A leucine that touched both of the binder's first two helices was the most distinctive residue of the site on the target, an Hpt domain-containing protein from Hoeflea. All structures described here were predicted, and every judgement of binding was computed from them rather than measured.

Target sequence: MASYTPNASASQELPQAALDRIAELRRLFIERSDANLLQIRKLLELREVSGGSREKDGELIKLAHSLAGASALFGFPAQGEAAFNAETLLRSPGYSEAEFARVFRDLIGRLSALN

Starting minibinder, 94 residues: SSREARRKLLENLLESVIRMRGTDLPSDRHIETIKFIIELLKLLGDEFEEEVEELEEIVEDIEEGDTPEVRQKFKDIIDKLIEKLEEELEEMDQ

This is the structural model for those sequences.
């Protein structure tokens, strides 16, 4: 004797296919985050070699903003907050080098922990 | 449970969409986040069909050009989406 649930019941639950798709999208996000980490490390290296030039801050802002928005989508709120803090710092007038170092150390630590 | 998974997805969407509210126009990386949001909203069923259509349209509009009208349209879509996500979460807290 088989029965099926009404549509109203189904609208309050995610089917297995949706759960599987969420997991796949989460995996793709993690792969993108690893790539973004490499890009951030390269930009920080260029910054050091140039004596702290802020010329590439626009590129760091774009990476941080993208990470801030997407990290929360996939259950990484601490990474999202670290990325938001990095974007906020770079958009502020006259940030200090000590603040920059602290903020980016935190962001890199969060990104590295995703593995 | 699949009900708890649905709640968590709505919470994650809400947090992500709130972060996007403060931008004038998404960069290339913003568009990728919007595409993730579209995919995730589709998994919630027909409840967000209108919002998905608006988001798909705004991605095309941004790619065609950054105008004050496109920026305002984006803000309006985001504000409406936030309200609907909050309503859905309130409904689940019954």
């Amino acid at each position: 004797m088989a029965s099926y649930t009404p549509n109203a019941s189904a609208s309050q639950e995610l089917p297995q296919a949706a759960l599987d798709r969420i997991a796949e999208l989460r995996r793709l996000f993690i792969e993108r985050s690893d790539a973004n980490l490499l890009q951030i490390r390269k930009l920080l290296e260029l910054r050091e070699v140039s004596g702290g030039s802020r010329e590439k801050d626009g590129e760091l802002i774009k990476l941080a903003h993208s990470l801030a928005g997407a990290s929360a989508l996939f259950g990484f709120p601490a990474q999202g907050e670290a990325a938001f803090n990095a974007e906020t710092l770079l958009r502020s007038p006259g940030y200090s080098e000590a603040e920059f170092a602290r903020v980016f150390r935190d962001l890199i630590g969060r990104l590295s922990a995703l593995n | 449970s699949s009900r708890e998974a649905r709640r968590k997805l709505l919470e994650n969407l809400l947090e992500s969409v709130i972060r996007m509210r403060g931008t004038d126009l998404p960069s290339d990386r913003h568009i990728e986040t919007i595409k993730f949001i579209i995919e995730l909203l589709k998994l919630l069923g027909d409840e967000f069909e209108e919002e998905v259509e608006e988001l798909e349209e705004i991605v095309e509009d941004i790619e065609e050009g950054d105008t004050p009208e496109v920026r305002q349209k984006f803000k309006d879509i985001i504000d409406k989406l936030i309200e609907k996500l909050e309503e859905e979460l309130e409904e689940m807290d019954q």

That leucine was target L73. Each step was compared with the parent, the best design up to that point.

Step 1 made the substitution A5I in helix 1, where the alanine grazed target L14 and L19. In the prediction, the variant looked like a worse binder than the parent. The isoleucine packed against target L19, but binder S2 lost its hydrogen bond to target E13 and its backbone pairing with L14. The added bulk may have displaced the start of the helix.

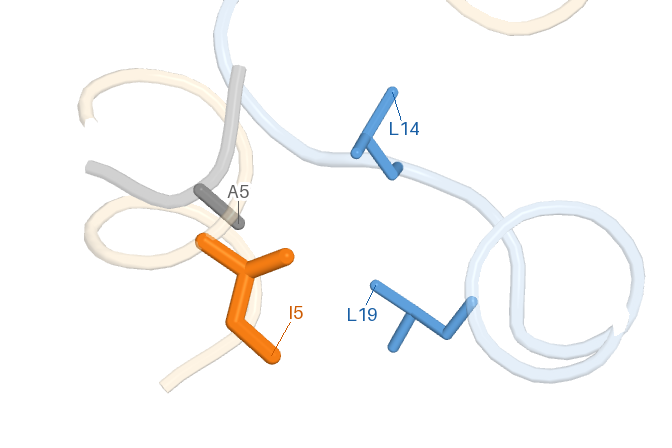
A5I beside target L14 and L19, with the old side chain in gray, the new one in orange and target residues in blue. Only one of the repeated predictions is pictured each time, with dashes for its possible hydrogen bonds; the description keeps to bonds found in a majority of the models.

Step 2 made S2Q, replacing the serine that lay against target E13 and L14 and hydrogen-bonded to both. The binder bearing it was predicted to perform like the parent, which was retained. Glutamine kept the backbone pairing and traded the E13 bond for one to the L14 backbone, apparently an even exchange.

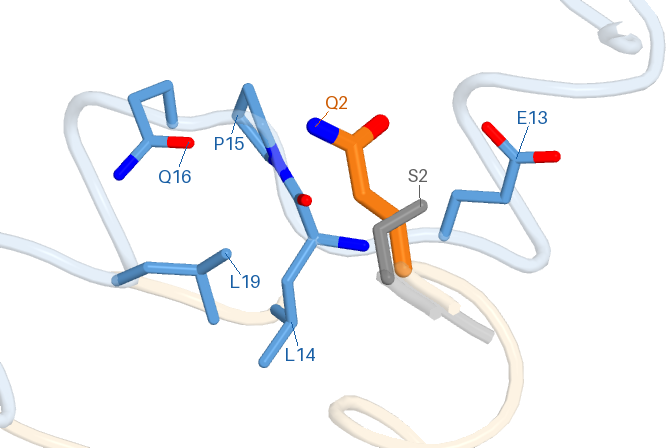
S2Q with target E13, L14 and P15.

Step 3 combined S2Q with L43F in helix 2, where the leucine rested on target A18, R21 and I22. If both were made, binding would be expected to suffer. The phenylalanine shifted to target P15, A17 and A18, binder L40 lost target L25 and F74, and binder Q2 lost target L14. Since S2Q alone had been neutral, the larger ring was the likely cause.

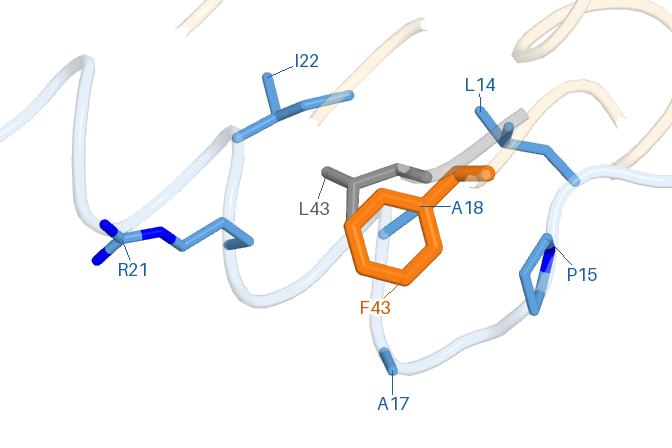
L43F among target P15, A17, A18, R21 and I22.

Step 4 made R3Q in helix 1, where the arginine only brushed target Q12 and E13. Set against the parent, the variant was modelled as an equivalent binder and was not kept. Glutamine made only a glancing contact with target E13, suggesting that little depended on this side chain.

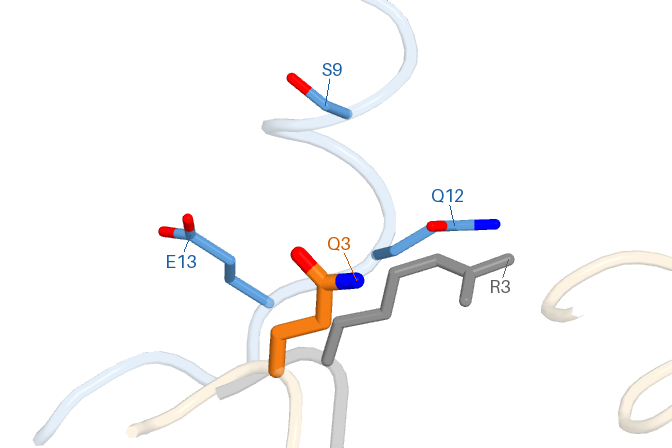
R3Q near target Q12 and E13.

Step 5 made T23A in the loop after helix 1, where the threonine leaned on target H65. The variant looked neither better nor worse in the prediction, and the parent stood. The alanine backbone hydrogen-bonded to target R91, and binder L25 met target H65 and R91, perhaps compensating for the lost contact.

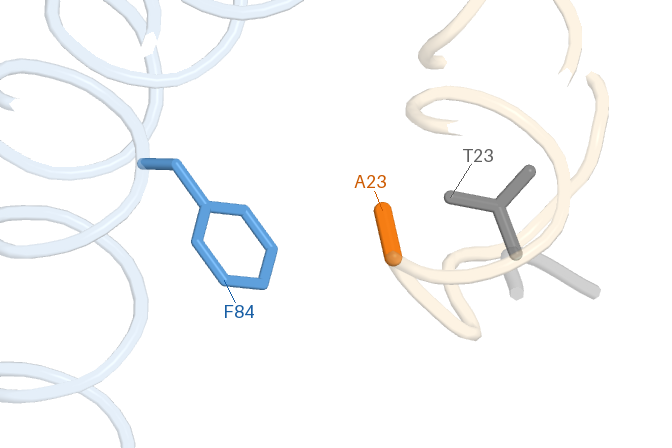
T23A near target F84, with the old binder laid onto the new pose.

Step 6 paired R19Y in helix 1 with I37Q in helix 2. The arginine had touched target A68 and G80, and the isoleucine target L73. The binder bearing both was predicted to outperform the parent and replaced it. The tyrosine lay against target A68, A72 and F84 and made a backbone hydrogen bond to H65, while the glutamine stayed on L73. An aromatic ring plausibly suited that nonpolar patch, but neither substitution was tested alone.

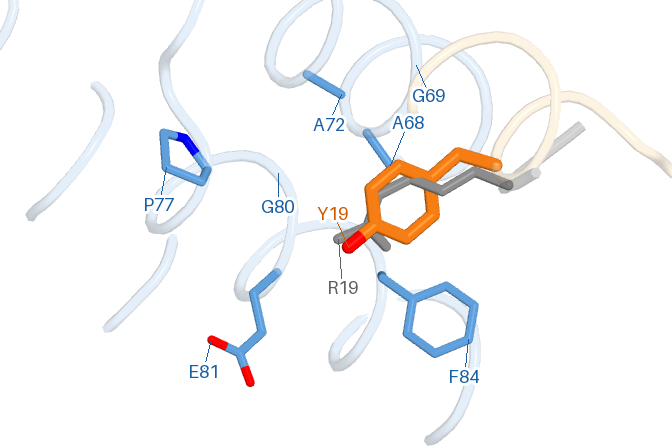
R19Y among target A68, A72, G80 and F84.

Step 7 paired D24Y, at a loop position without lasting target contact, with L40R in helix 2, where the leucine nestled among target I22, L25, L73 and F74. If these were made, binding would be expected to be severely compromised. The binder could not be placed reliably, so no new contacts could be read. A charge in a hydrophobic pocket was a likely cause, although D24Y could have contributed.

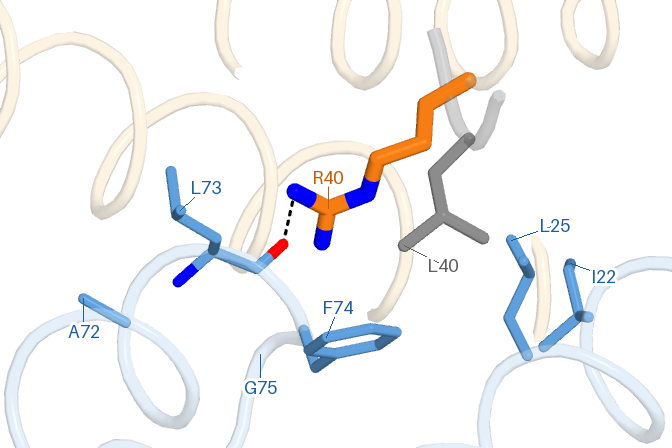
L40R with target I22, L25, L73 and F74.

Step 8 made A5S at the alanine that skimmed target L14 and L19. Set against the parent, the variant was a computed equivalent and was not carried forward. Serine touched the same residues just as lightly. Together with A5I, this suggested that the position suited small side chains.

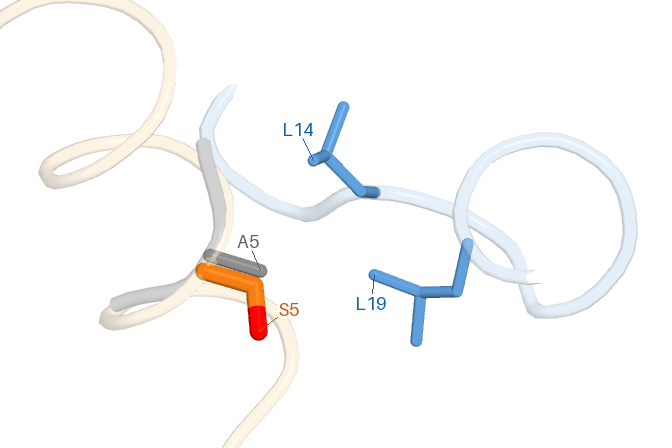
A5S beside target L14 and L19.

Step 9 made L40Y at the leucine seated against target I22, L25, L73 and F74. The modelled variant looked like a worse binder than the parent. Tyrosine lost target I22 while keeping the others, and binder F36 lost target L73. The pocket probably accommodated leucine more easily than a larger ring with a polar tip.

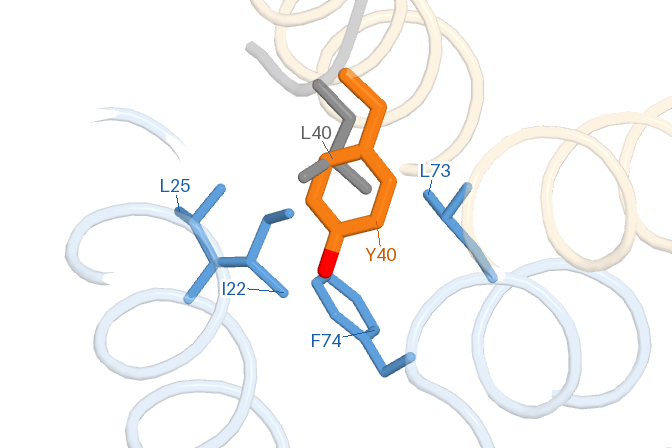
L40Y among target I22, L25, L73 and F74.

Step 10 combined L9F in helix 1 with F36Q in helix 2. The leucine had scarcely reached target L14 and I22, while the phenylalanine had covered target L25, L73 and F74. The binder bearing both was predicted to underperform the parent by a wide margin. Binder F9 packed against target L14 and I22, but binder Q36 kept only target L73, and binder S2 lost its bond to target E13 and its pairing with L14. Lost hydrophobic cover, crowding along helix 1, or both could have been responsible.

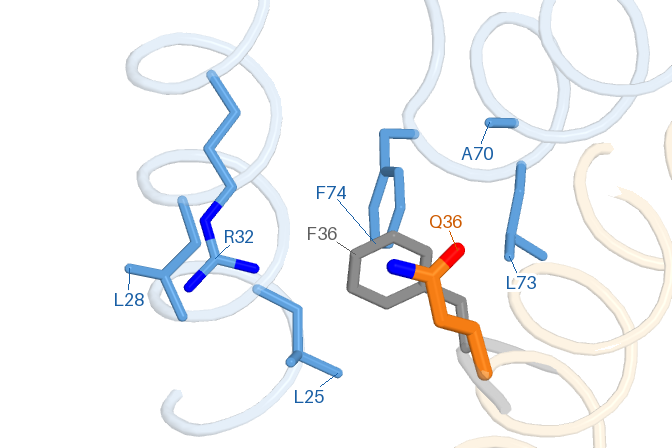
F36Q with target L25, L73 and F74.

Step 11 made E15H in helix 1, where the glutamate rested on target A72. If it were made, binding would probably be compromised, according to the prediction. Histidine hardly reached A72. Its ring may have fitted less well than the flexible glutamate, though so small a contact change explained little.

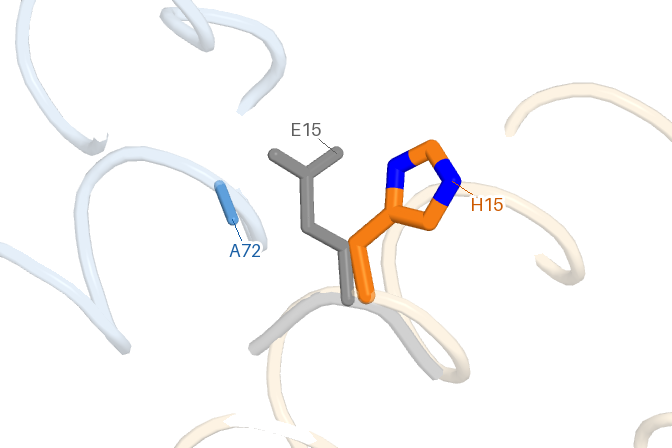
E15H beside target A72.

Step 12 combined R3V and N12G in helix 1. In this parent the arginine hydrogen-bonded to target Q12, and the asparagine touched target L73. Set against the parent, the variant was predicted to be a weaker binder. Valine met target E13 instead, glycine made almost no contact, and binder Y19 and F36 lost target A72 and L73, respectively. Glycine may have both removed packing and loosened the helix, but its effect was not isolated.

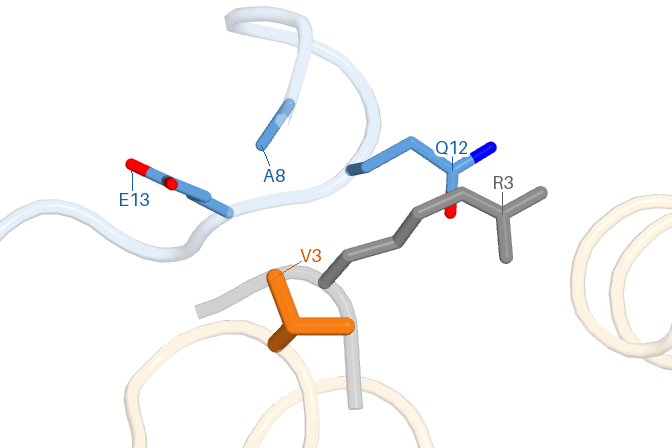
R3V near target Q12 and E13.

Step 13 made T33V in helix 2, where the threonine hydrogen-bonded to the side chain and backbone of target S66 and lay on G69 and A70. In the prediction, the variant looked like a better binder, and it became the parent. Valine packed against the same residues without the hydrogen bonds. Having threonine's shape but no hydroxyl, it was probably easier to bury against this largely nonpolar stretch.

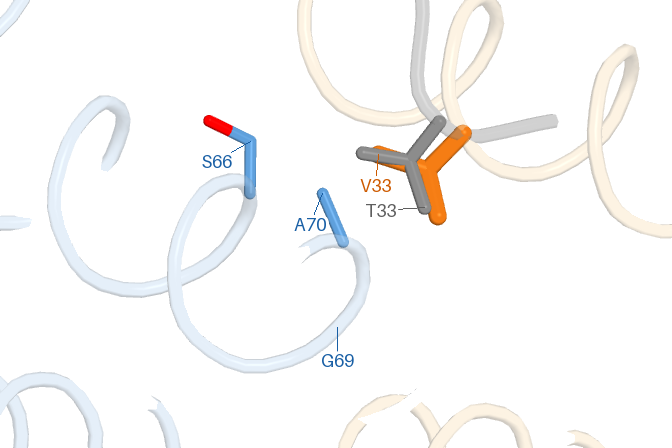
T33V against target S66, G69 and A70.

Step 14 made G22R at a loop glycine with no persistent target contact. The binder bearing it was computed to fall far below the parent. Arginine reached target F84, while binder V33 lost target A70 and binder L9 lost target L14. The loop may have needed a backbone conformation that glycine adopts most easily; the contacts alone did not explain so large a drop.

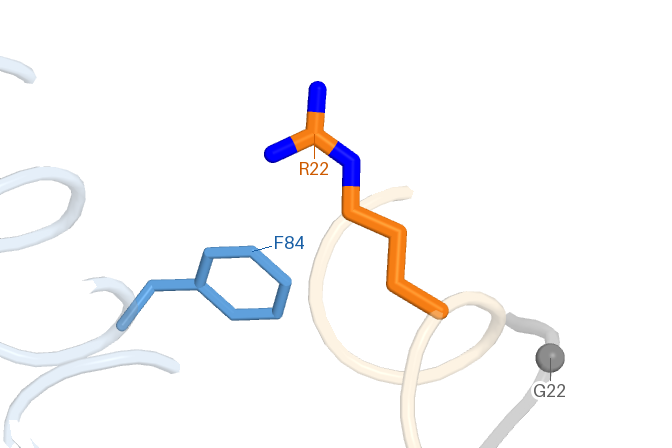
G22R near target F84, with the old binder laid onto the new pose.

Step 15 made E54D in helix 3, where the glutamate had no regular contact with the target. If it were made, binding would be expected to remain untouched, and the parent was retained. Aspartate likewise stayed off the interface and kept the charge, which presumably left little to change.

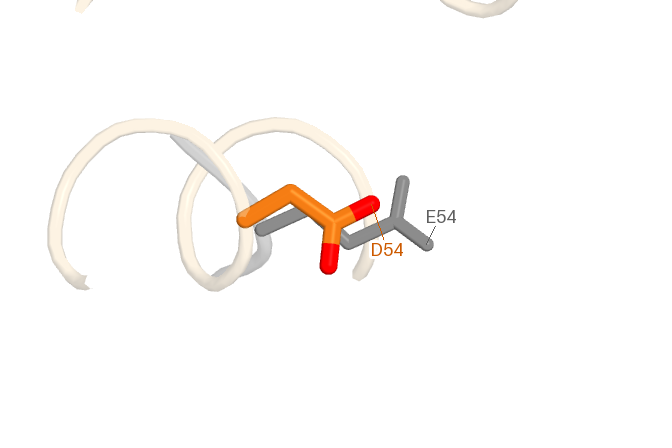
E54D, with no target residue close enough to be drawn.

Step 16 made S2Q in the current parent, whose serine still engaged target E13 and L14. Set against that parent, the variant was modelled as an equivalent binder and was not adopted. Glutamine lost the E13 hydrogen bond but preserved the packing and the backbone pairing with L14, which seemed to matter more.

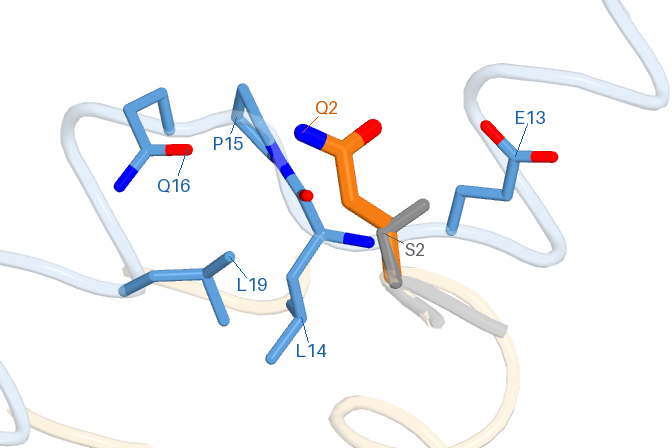
S2Q beside target E13, L14 and P15.

The best design overall carried R19Y, T33V and I37Q. It had a confidently modelled interface and was predicted to bind better than the starting design.

Final sequence: SSREARRKLLENLLESVIYMRGTDLPSDRHIEVIKFQIELLKLLGDEFEEEVEELEEIVEDIEEGDTPEVRQKFKDIIDKLIEKLEEELEEMDQ

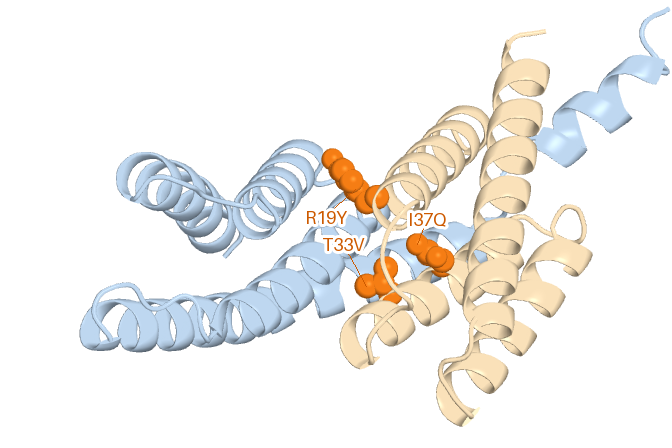
The whole final complex, with the target in pale blue, the binder in pale orange and the side chains changed by R19Y, T33V and I37Q as orange spheres.

For this target, the predictions favored two binder helices closing around target L73. On helix 2, they favored phenylalanine at position 36 and leucine at 40 over the patch formed by target L25, L73 and F74, leucine at 43 against target A18, R21 and I22, and a compact nonpolar valine at 33 against target G69 and A70. Tyrosine at binder position 19, facing target A68, A72 and F84, was favored as a pair with glutamine at 37. Salt bridges from binder R29, E32 and E39 to target E59, R32 and R21, respectively, bordered this core but were never varied. The better-ranked designs also kept binder E15, a small residue at 5, glycine at 22 and the backbone pairing of position 2 with target L14. The predictions disfavored added bulk at binder positions 5, 22, 40 and 43 and, on the evidence of paired substitutions only, a charge at 40, a polar side chain at 36 and glycine at 12.